# Tuning a minibinder against a bis(5'-nucleosyl)-tetraphosphatase

The starting design is a 74-residue minibinder with two helices joined by an acidic loop, and it has no reliably predicted position on its target. That target is the symmetrical bis(5'-nucleosyl)-tetraphosphatase from Bacillota. All structures and outcomes here come from computation, not from laboratory measurement.

Target sequence: MIDLARIEEALRCRLDDERLRHTRGVVDAAVAMARRWGADPEKARLAALLHDYAKGLPPERLLELGRRFGVIADPAEEAFPDLLHAPVGAELVREEGLARDPEVLAAIRWHTTGTPGMGLLEKVIWLADMIEPGRDFPGVEILRRLAERDLDEALLAGLDHTIAYVLRTGRLLHLGSVRTRNWLLAERRRAGKPWPVPAVSSAW

Starting design: NKKEEVLREFKRIFEDFADDFFWSIELFLYLYETSDDDDDDEDLFEDFMKELEKYMDSFAKRFEKPFEELFDDD

Backbone model:
Amino acid sequence: MIDLARIEEALRCRLDDERLRHTRGVVDAAVAMARRWGADPEKARLAALLHDYAKGLPPERLLELGRRFGVIADPAEEAFPDLLHAPVGAELVREEGLARDPEVLAAIRWHTTGTPGMGLLEKVIWLADMIEPGRDFPGVEILRRLAERDLDEALLAGLDHTIAYVLRTGRLLHLGSVRTRNWLLAERRRAGKPWPVPAVSSAW
Amino acid sequence: NKKEEVLREFKRIFEDFADDFFWSIELFLYLYETSDDDDDDEDLFEDFMKELEKYMDSFAKRFEKPFEELFDDD
Repeated sequence: MIDLARIEEALRCRLDDERLRHTRGVVDAAVAMARRWGADPEKARLAALLHDYAKGLPPERLLELGRRFGVIADPAEEAFPDLLHAPVGAELVREEGLARDPEVLAAIRWHTTGTPGMGLLEKVIWLADMIEPGRDFPGVEILRRLAERDLDEALLAGLDHTIAYVLRTGRLLHLGSVRTRNWLLAERRRAGKPWPVPAVSSAW
Repeated sequence: NKKEEVLREFKRIFEDFADDFFWSIELFLYLYETSDDDDDDEDLFEDFMKELEKYMDSFAKRFEKPFEELFDDD
């Protein structure tokens, strides 16, 4: 069990006001989804509070810590070190004693790309980061509605949207996101369950 | 030239809007076609229409910047 006052102090040392507002939004969305889908709401609160712990670090610091912790897994991360904030953040949170629960740490570690086989808490945090009340992109309200109906459908739609955005904007695509998306799609196909149609490629 | 640059920016703004708009439509249709709750259908449609209005407003604002650049002398 972790003292929330200590966590809030640590966050103020790392995150500016805009990032703190986002973090509070993620907490709200994550707790609500945890209750809806049967994840532990207090684990969701803790993971959401800490998910961006390393977000404010300069790129060279993220690379240094990524190498020290041995968490660099994709060439994209060296080219765009901000992609390391999730795995580096999880290691910093553990090292500084802000969270020790492996489930909470995994939710922090995988909150940007997901990972194949990820559990309910990881899914909740990934999606909460994308749909928290402060997010304002076309389709977000419909995605929030889907998230209330089926977590995995919303997650798949969100992964597809993110991948399409990365490709459209010419940014480097992290292969972890692709692996997660394909794992989830394959699981739904095996179960005979529906999934949202990718919008751009099927818009004929 | 300056006019050609502004027209390319207009086209890019349209293309971005079209992509996001079609994604929103596909998601709406998916939810509508797979919904079992008639009351949910009406609420879903209302949410979609509110979101559409909001993004039409945002889309219009994105055009203002390239238009201003036409009148921005060196």

Each step mutates the best design so far. Residues numbered up to 74 below belong to the binder, and those from 130 upward belong to the target.

## Step 1: R8→F

Looking at R8→F, the predicted effect on binding is neutral. A charged side chain in helix 1 becomes aromatic, but neither version docks convincingly, so there are no contacts to interpret. The starting design stays.

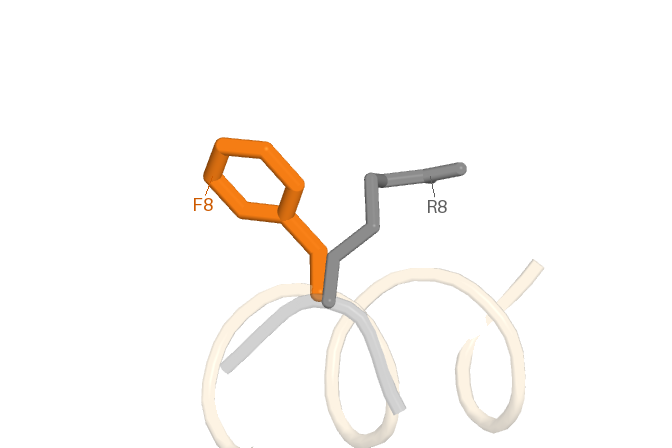
R8→F, with the old binder laid onto the new pose, the old side chain gray and the new one orange; target residues, blue in close-ups, are too distant to appear here. In every panel, a dashed line is a polar contact in that particular model; only those that persist from model to model count as bonds in the text.

## Step 2: D40→Y

In the presence of D40→Y, modelled binding appears unaffected. The new tyrosine sits in the loop and only grazes target R145, probably too little contact to anchor the binder. It is not kept.

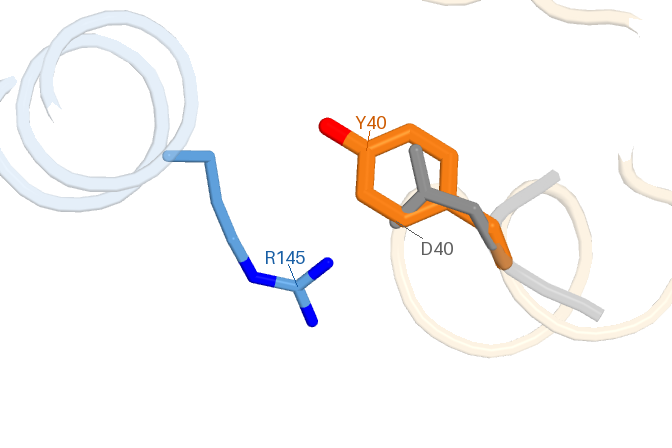
D40→Y, shown with target R145.

## Step 3: R12→F, E26→G and D47→L

Set against the starting design, the variant with R12→F, E26→G and D47→L is predicted to bind tighter. The binder now has a defined position, with L47 in helix 2 resting against target E141, I142 and R145. In helix 1, F12 just brushes target R168, as G26 does V200.

Leucine plausibly suits this patch because it can cover I142 and the carbon stems of its neighbors, where aspartate would bring a negative charge near E141. Its share of the gain cannot be isolated, and all three mutations carry forward.

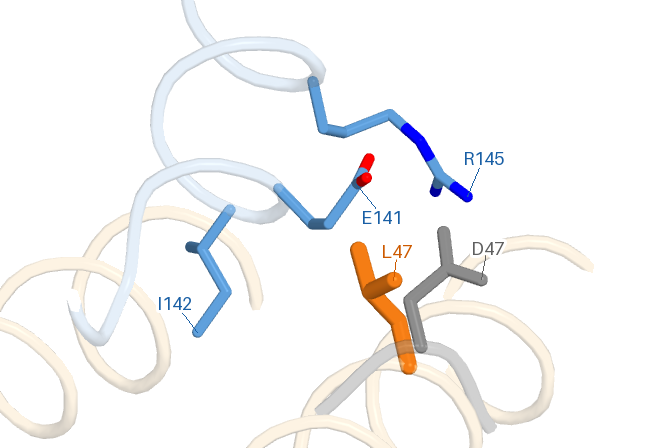
D47→L, shown with target E141, I142 and R145.

## Step 4: Y30→K and L47→A

The thing to know about Y30→K with L47→A is that the pair weakens the predicted interaction. Y30, in helix 1, lies against target L146, E153, W195 and P196 and hydrogen-bonds to E153, while L47 covers the I142 patch. With both replaced, the binder can no longer be placed reliably. Losing packing on both helices may be too costly, though either mutation could be responsible. Both are discarded.

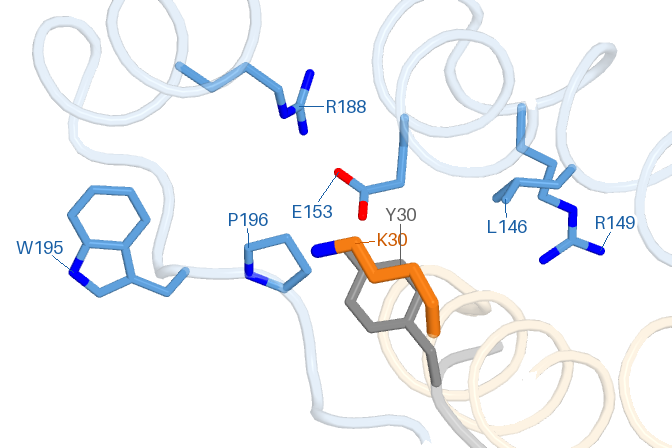
Y30→K among target L146, R149, E153, W195 and P196.

## Step 5: R8→F, E9→A and E51→H

Combining R8→F, E9→A and E51→H likely disfavors complex formation, according to the prediction. Positions 8 and 9 make no lasting target contact before or after. In helix 2, histidine at 51 leaves target E141 for P138 and I142, and binder K54 loses its salt bridge to D136.

Removing E51 from beside the like-charged E141 looks attractive, but the lost bridge may outweigh any relief. None of the mutations is kept.

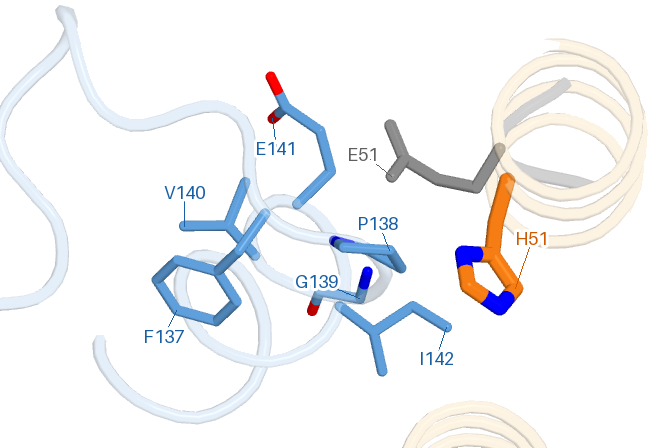
E51→H beside target P138, E141 and I142.

## Step 6: D20→N, Y30→K and E51→H

Once D20→N, Y30→K and E51→H are made, binding is expected to stay level with the best design so far. In helix 1, N20 keeps the hydrogen bond to target H161 but gives up the contact with P138 and, being neutral, the salt bridge to R168. H51 again moves to P138 and I142, and the K54 bridge to D136 again disappears.

In return, K30 touches target L146 and pairs with E153, while binder D40 pairs with R149. Gains and losses may cancel, and the step 3 design stays.

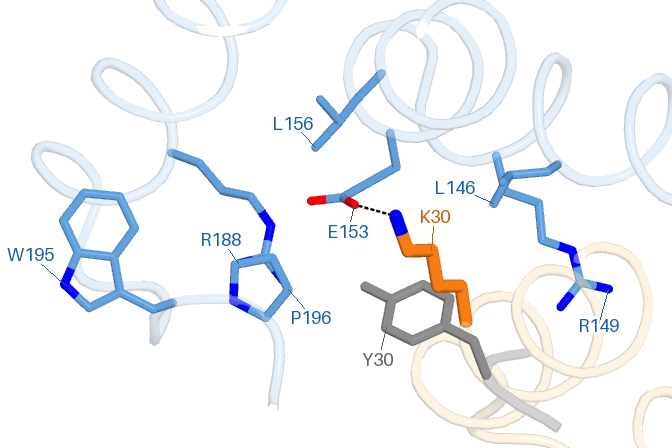
Y30→K, shown with target L146, E153, L156 and W195.

## Step 7: L31→A and E33→K

Looking at L31→A with E33→K, the computed verdict on binding is unfavorable. Both lie in helix 1, where L31 leans on target R145 and L146 and E33 has no regular partner. The variant has no dependable docking position. Lost hydrophobic packing is the simpler explanation, although the charge reversal could contribute. The pair is dropped.

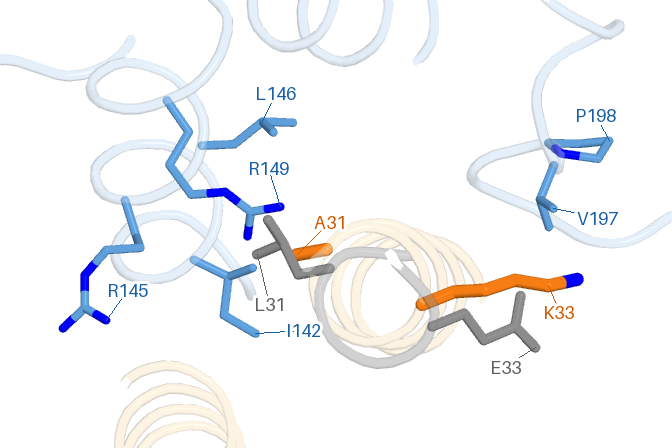
L31→A and E33→K, shown with target I142, R145, L146 and R149.

## Step 8: Y30→K and Y55→A

In the presence of Y30→K and Y55→A, predicted binding appears enhanced. K30 retains only the contact with target E153. In helix 2, A55 still touches P138 but loses the tyrosine's packing and hydrogen bonds with D136 and F137.

These local losses do not explain the gain, which may come from the binder settling differently. Binder F12 now rests on target R168, E51 meets G139 and D40 pairs with R149, while the links from D20 to R168, T34 to R149 and L44 to R145 go. Both mutations carry forward.

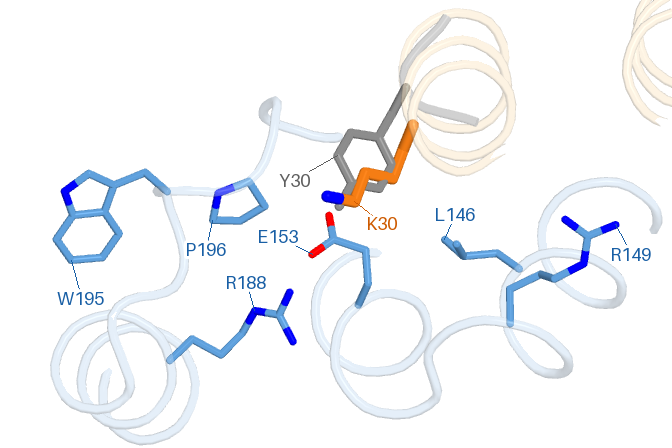
Y30→K beside target L146, E153, W195 and P196.

## Step 9: F22→M

Compared with the best design so far, the F22→M variant is predicted to bind about the same. F22 in helix 1 lies against target V200, whereas methionine finds no stable partner. That contact therefore seems to contribute little. The step 8 design stays.

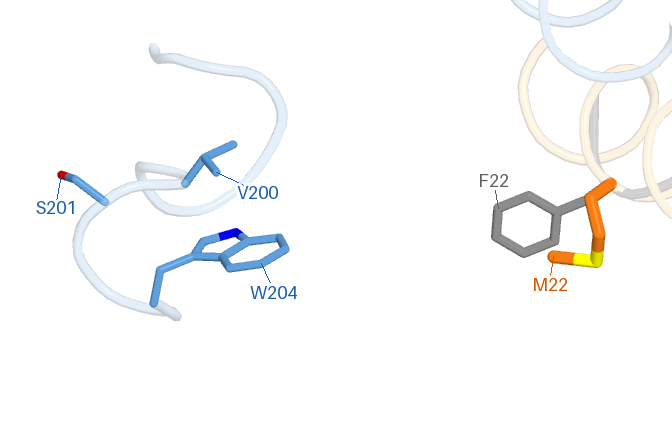
F22→M, shown with target V200, S201 and W204.

## Step 10: F22→A, E33→F and E51→Q

The thing to know about F22→A, E33→F and E51→Q is that together they weaken the modelled interaction. A22 loses target V200, and F33 stays off the interface. Q51 preserves the hydrogen bond to the G139 backbone and the contacts with E141 and I142, but no longer presses against G139.

A neutral amide may suit this target loop less well than a carboxylate, and an exposed phenylalanine may carry its own cost. The causes cannot be separated, and the set is discarded.

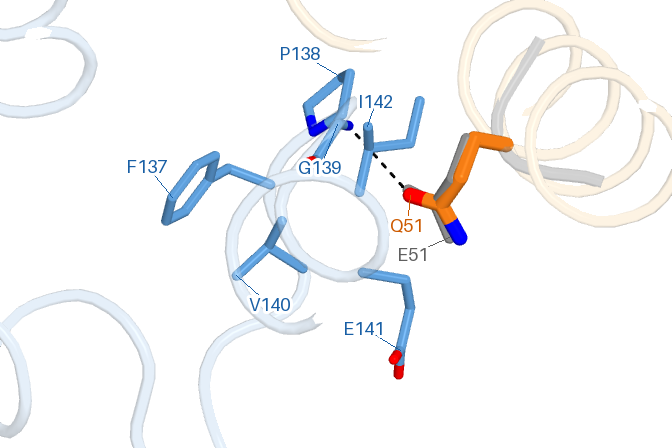
E51→Q beside target G139, V140, E141 and I142.

## Step 11: I13→A, F48→Y and E51→Q

I13→A, F48→Y and E51→Q together are predicted to disfavor complex formation. Position 13 has no lasting target contact either way, and Y48 in helix 2 meets target I142 more fully than phenylalanine does. However, Q51 loses the hydrogen bond to G139 and only skims the surface.

Binder L47 also leaves I142, and D20 leaves P138. The tyrosine's added packing apparently fails to make up for these losses, and nothing is kept.

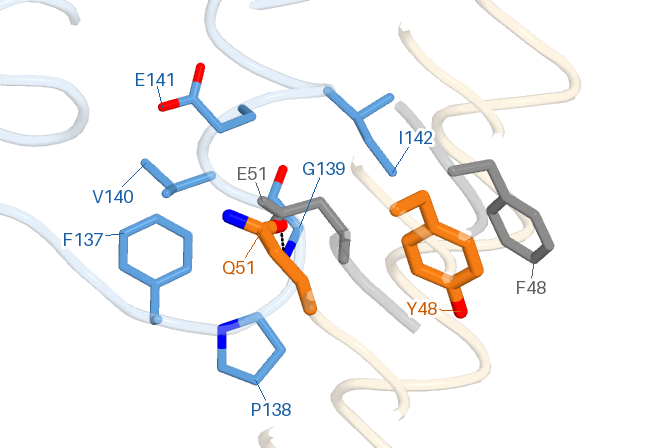
E51→Q and F48→Y along target residues F137 to I142.

## Step 12: W23→Y and K54→M

Once W23→Y and K54→M are introduced, binding is expected to fall sharply relative to the best design so far. W23 in helix 1 nestles among target M130, F137, G139, L143, A157 and H161 and hydrogen-bonds to the A157 backbone. K54 in helix 2 pairs with D136.

The variant has no trustworthy placement. Tyrosine probably cannot reproduce the larger indole's fit, and methionine cannot form a salt bridge, so either loss may matter. Both are rejected.

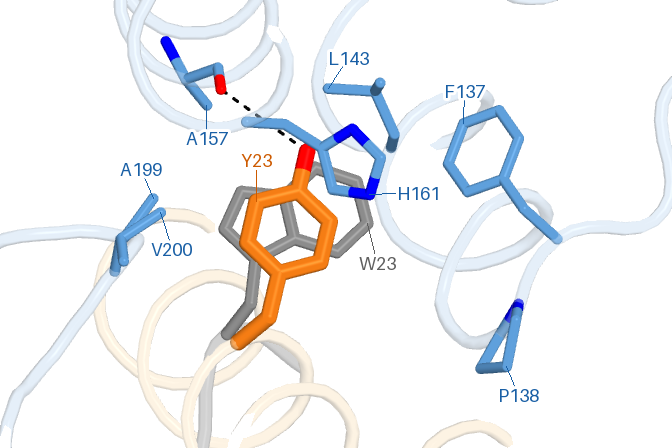
W23→Y among target F137, L143, A157 and H161.

## Step 13: S24→T

Looking at S24→T, the predicted effect on binding is favorable. Both side chains make only glancing contact with target P138, G139 and I142, so direct contacts do not explain the result. Elsewhere on helix 1, E15 now reaches target R168, L27 reaches G139 and K30 reaches L146. The extra methyl group may adjust how the helix sits, and T24 carries forward.

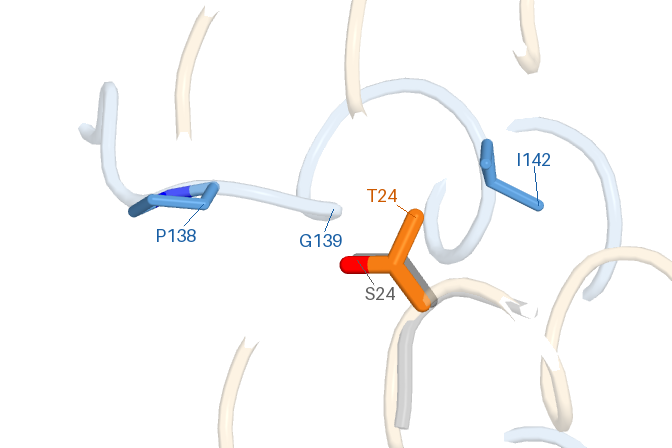
S24→T, shown with target P138, G139 and I142.

## Step 14: E51→H and S58→V

E51→H with S58→V likely disfavors complex formation, by a large computed margin. E51 hydrogen-bonds to the backbone of target G139 and V140. Histidine keeps only the G139 bond and shifts toward P138, while position 58 has no steady partner in either form.

Helix 1 loses contacts too: F22 with V200, W23 with M130 and L27 with G139. A carboxylate probably fits neighboring backbone NH groups better than a ring does, though V58 may share the blame. Neither is kept.

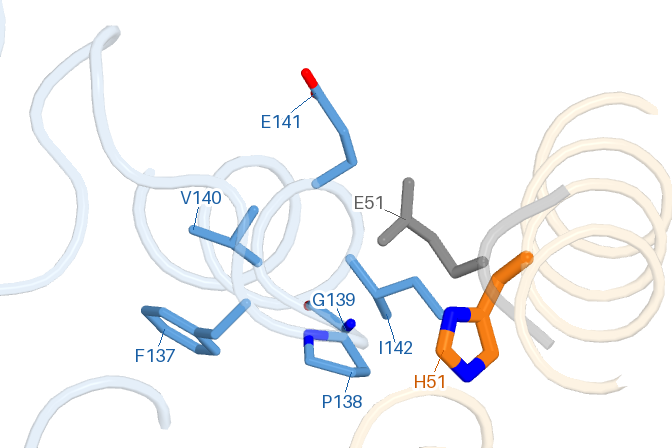
E51→H beside target P138, G139, V140 and I142.

## Step 15: F28→V and A55→L

Set against the best design so far, the variant with F28→V and A55→L is predicted to bind more weakly. V28 in helix 1 makes fuller contact with target I142, and L55 touches P138 just as alanine does. The losses lie elsewhere, as binder E15, D20 and F22 slip off R168, P138 and V200, respectively. Changing the bulk at these positions may tilt the binder, and both mutations are dropped.

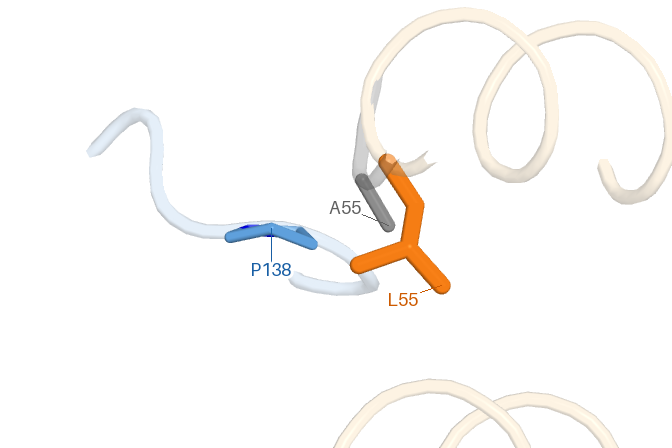
A55→L beside target P138.

## Step 16: D20→V and W23→S

The thing to know about D20→V with W23→S is that the pair greatly weakens the predicted interaction. V20 still meets target P138 but cannot hydrogen-bond to H161. S23 hardly reaches H161 and leaves the rest of the tryptophan's pocket empty.

Binder F12, E15 and L27 also lose contacts, which new ones from K30 and T34 apparently cannot offset. As in step 12, the result suggests that W23 is an anchor without isolating it. The pair is rejected.

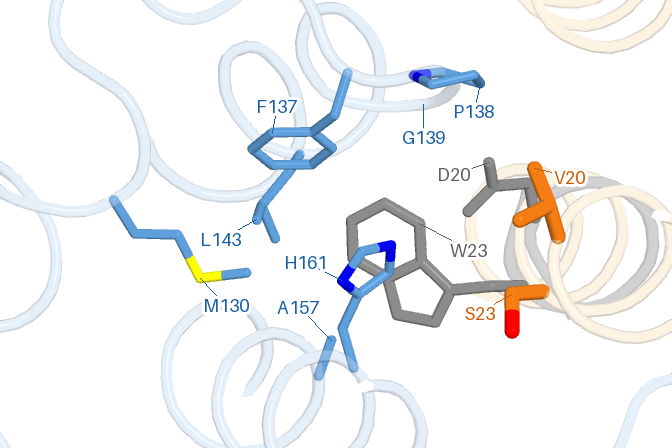
W23→S and D20→V among target M130, F137, P138, L143, A157 and H161.

## Step 17: D16→T and D43→E

D16→T with D43→E is predicted to favor complex formation. In helix 1, T16 stays against target R168, exchanging a salt bridge for a hydrogen bond. In helix 2, E43 loses the aspartate's bridge to R145.

At target R149, binder D39 replaces D40 as the charged partner and T34 adds a backbone hydrogen bond. Meanwhile, F22 leaves V200 and L47 leaves R145. Exposed salt bridges often contribute little, so the rearrangement may outweigh their loss, though the contacts do not settle why. Both mutations are kept.

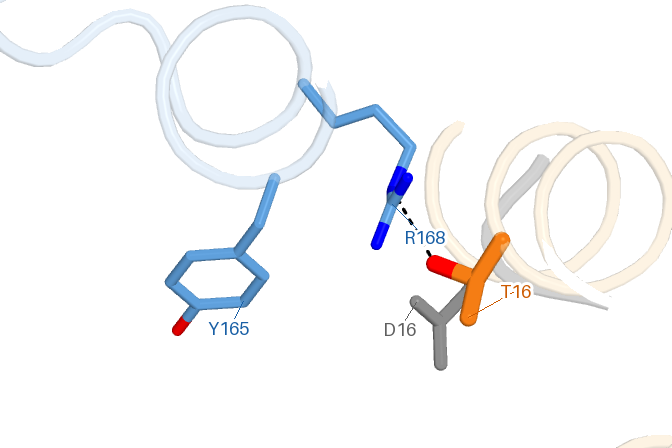
D16→T, shown with target Y165 and R168.

## The final design

The step 17 design is the best overall, with a confidently modelled interface and far better predicted binding than the start. It carries R12→F, D16→T, S24→T, E26→G, Y30→K, D43→E, D47→L and Y55→A.

Final sequence: NKKEEVLREFKFIFETFADDFFWTIGLFLKLYETSDDDDDDEELFELFMKELEKAMDSFAKRFEKPFEELFDDD

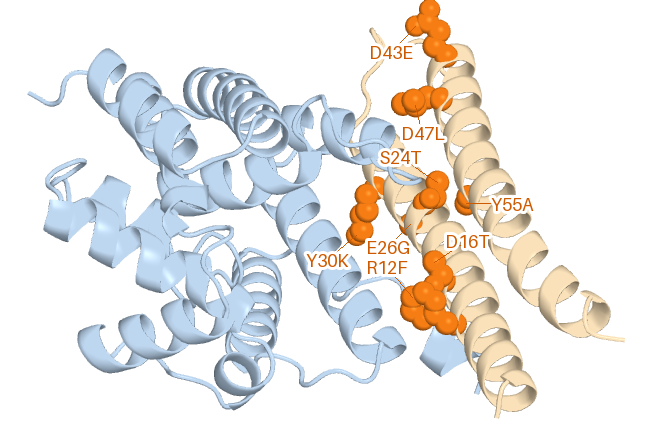
The final complex, with the target pale blue, the binder pale orange and side chains that differ from the start as orange spheres.

## What this target wants from a binder

The predictions favor a hydrophobic center, with tryptophan at binder position 23 filling the pocket around target F137, L143 and A157. Leucines at 27, 31 and 47 gather around target I142, with threonine preferred to serine nearby at 24.

Along the target loop that begins at D136, they favor glutamate at 51 for the G139 and V140 backbone, lysine at 54 for D136, and a small residue at 55 against P138. Around the rim, the favored design pairs binder D20 with target H161, K30 with E153, and T34 and D39 with R149, while F12, E15, T16 and D19 surround R168.

The predictions argue against shrinking W23, L31 or L47, or removing the charge of E51 or K54. These warnings are inferences, since each comes from mutations made in combination. Extra salt bridges or hydrogen bonds are no guarantee either, because several favored variants give some up while keeping the hydrophobic center in place.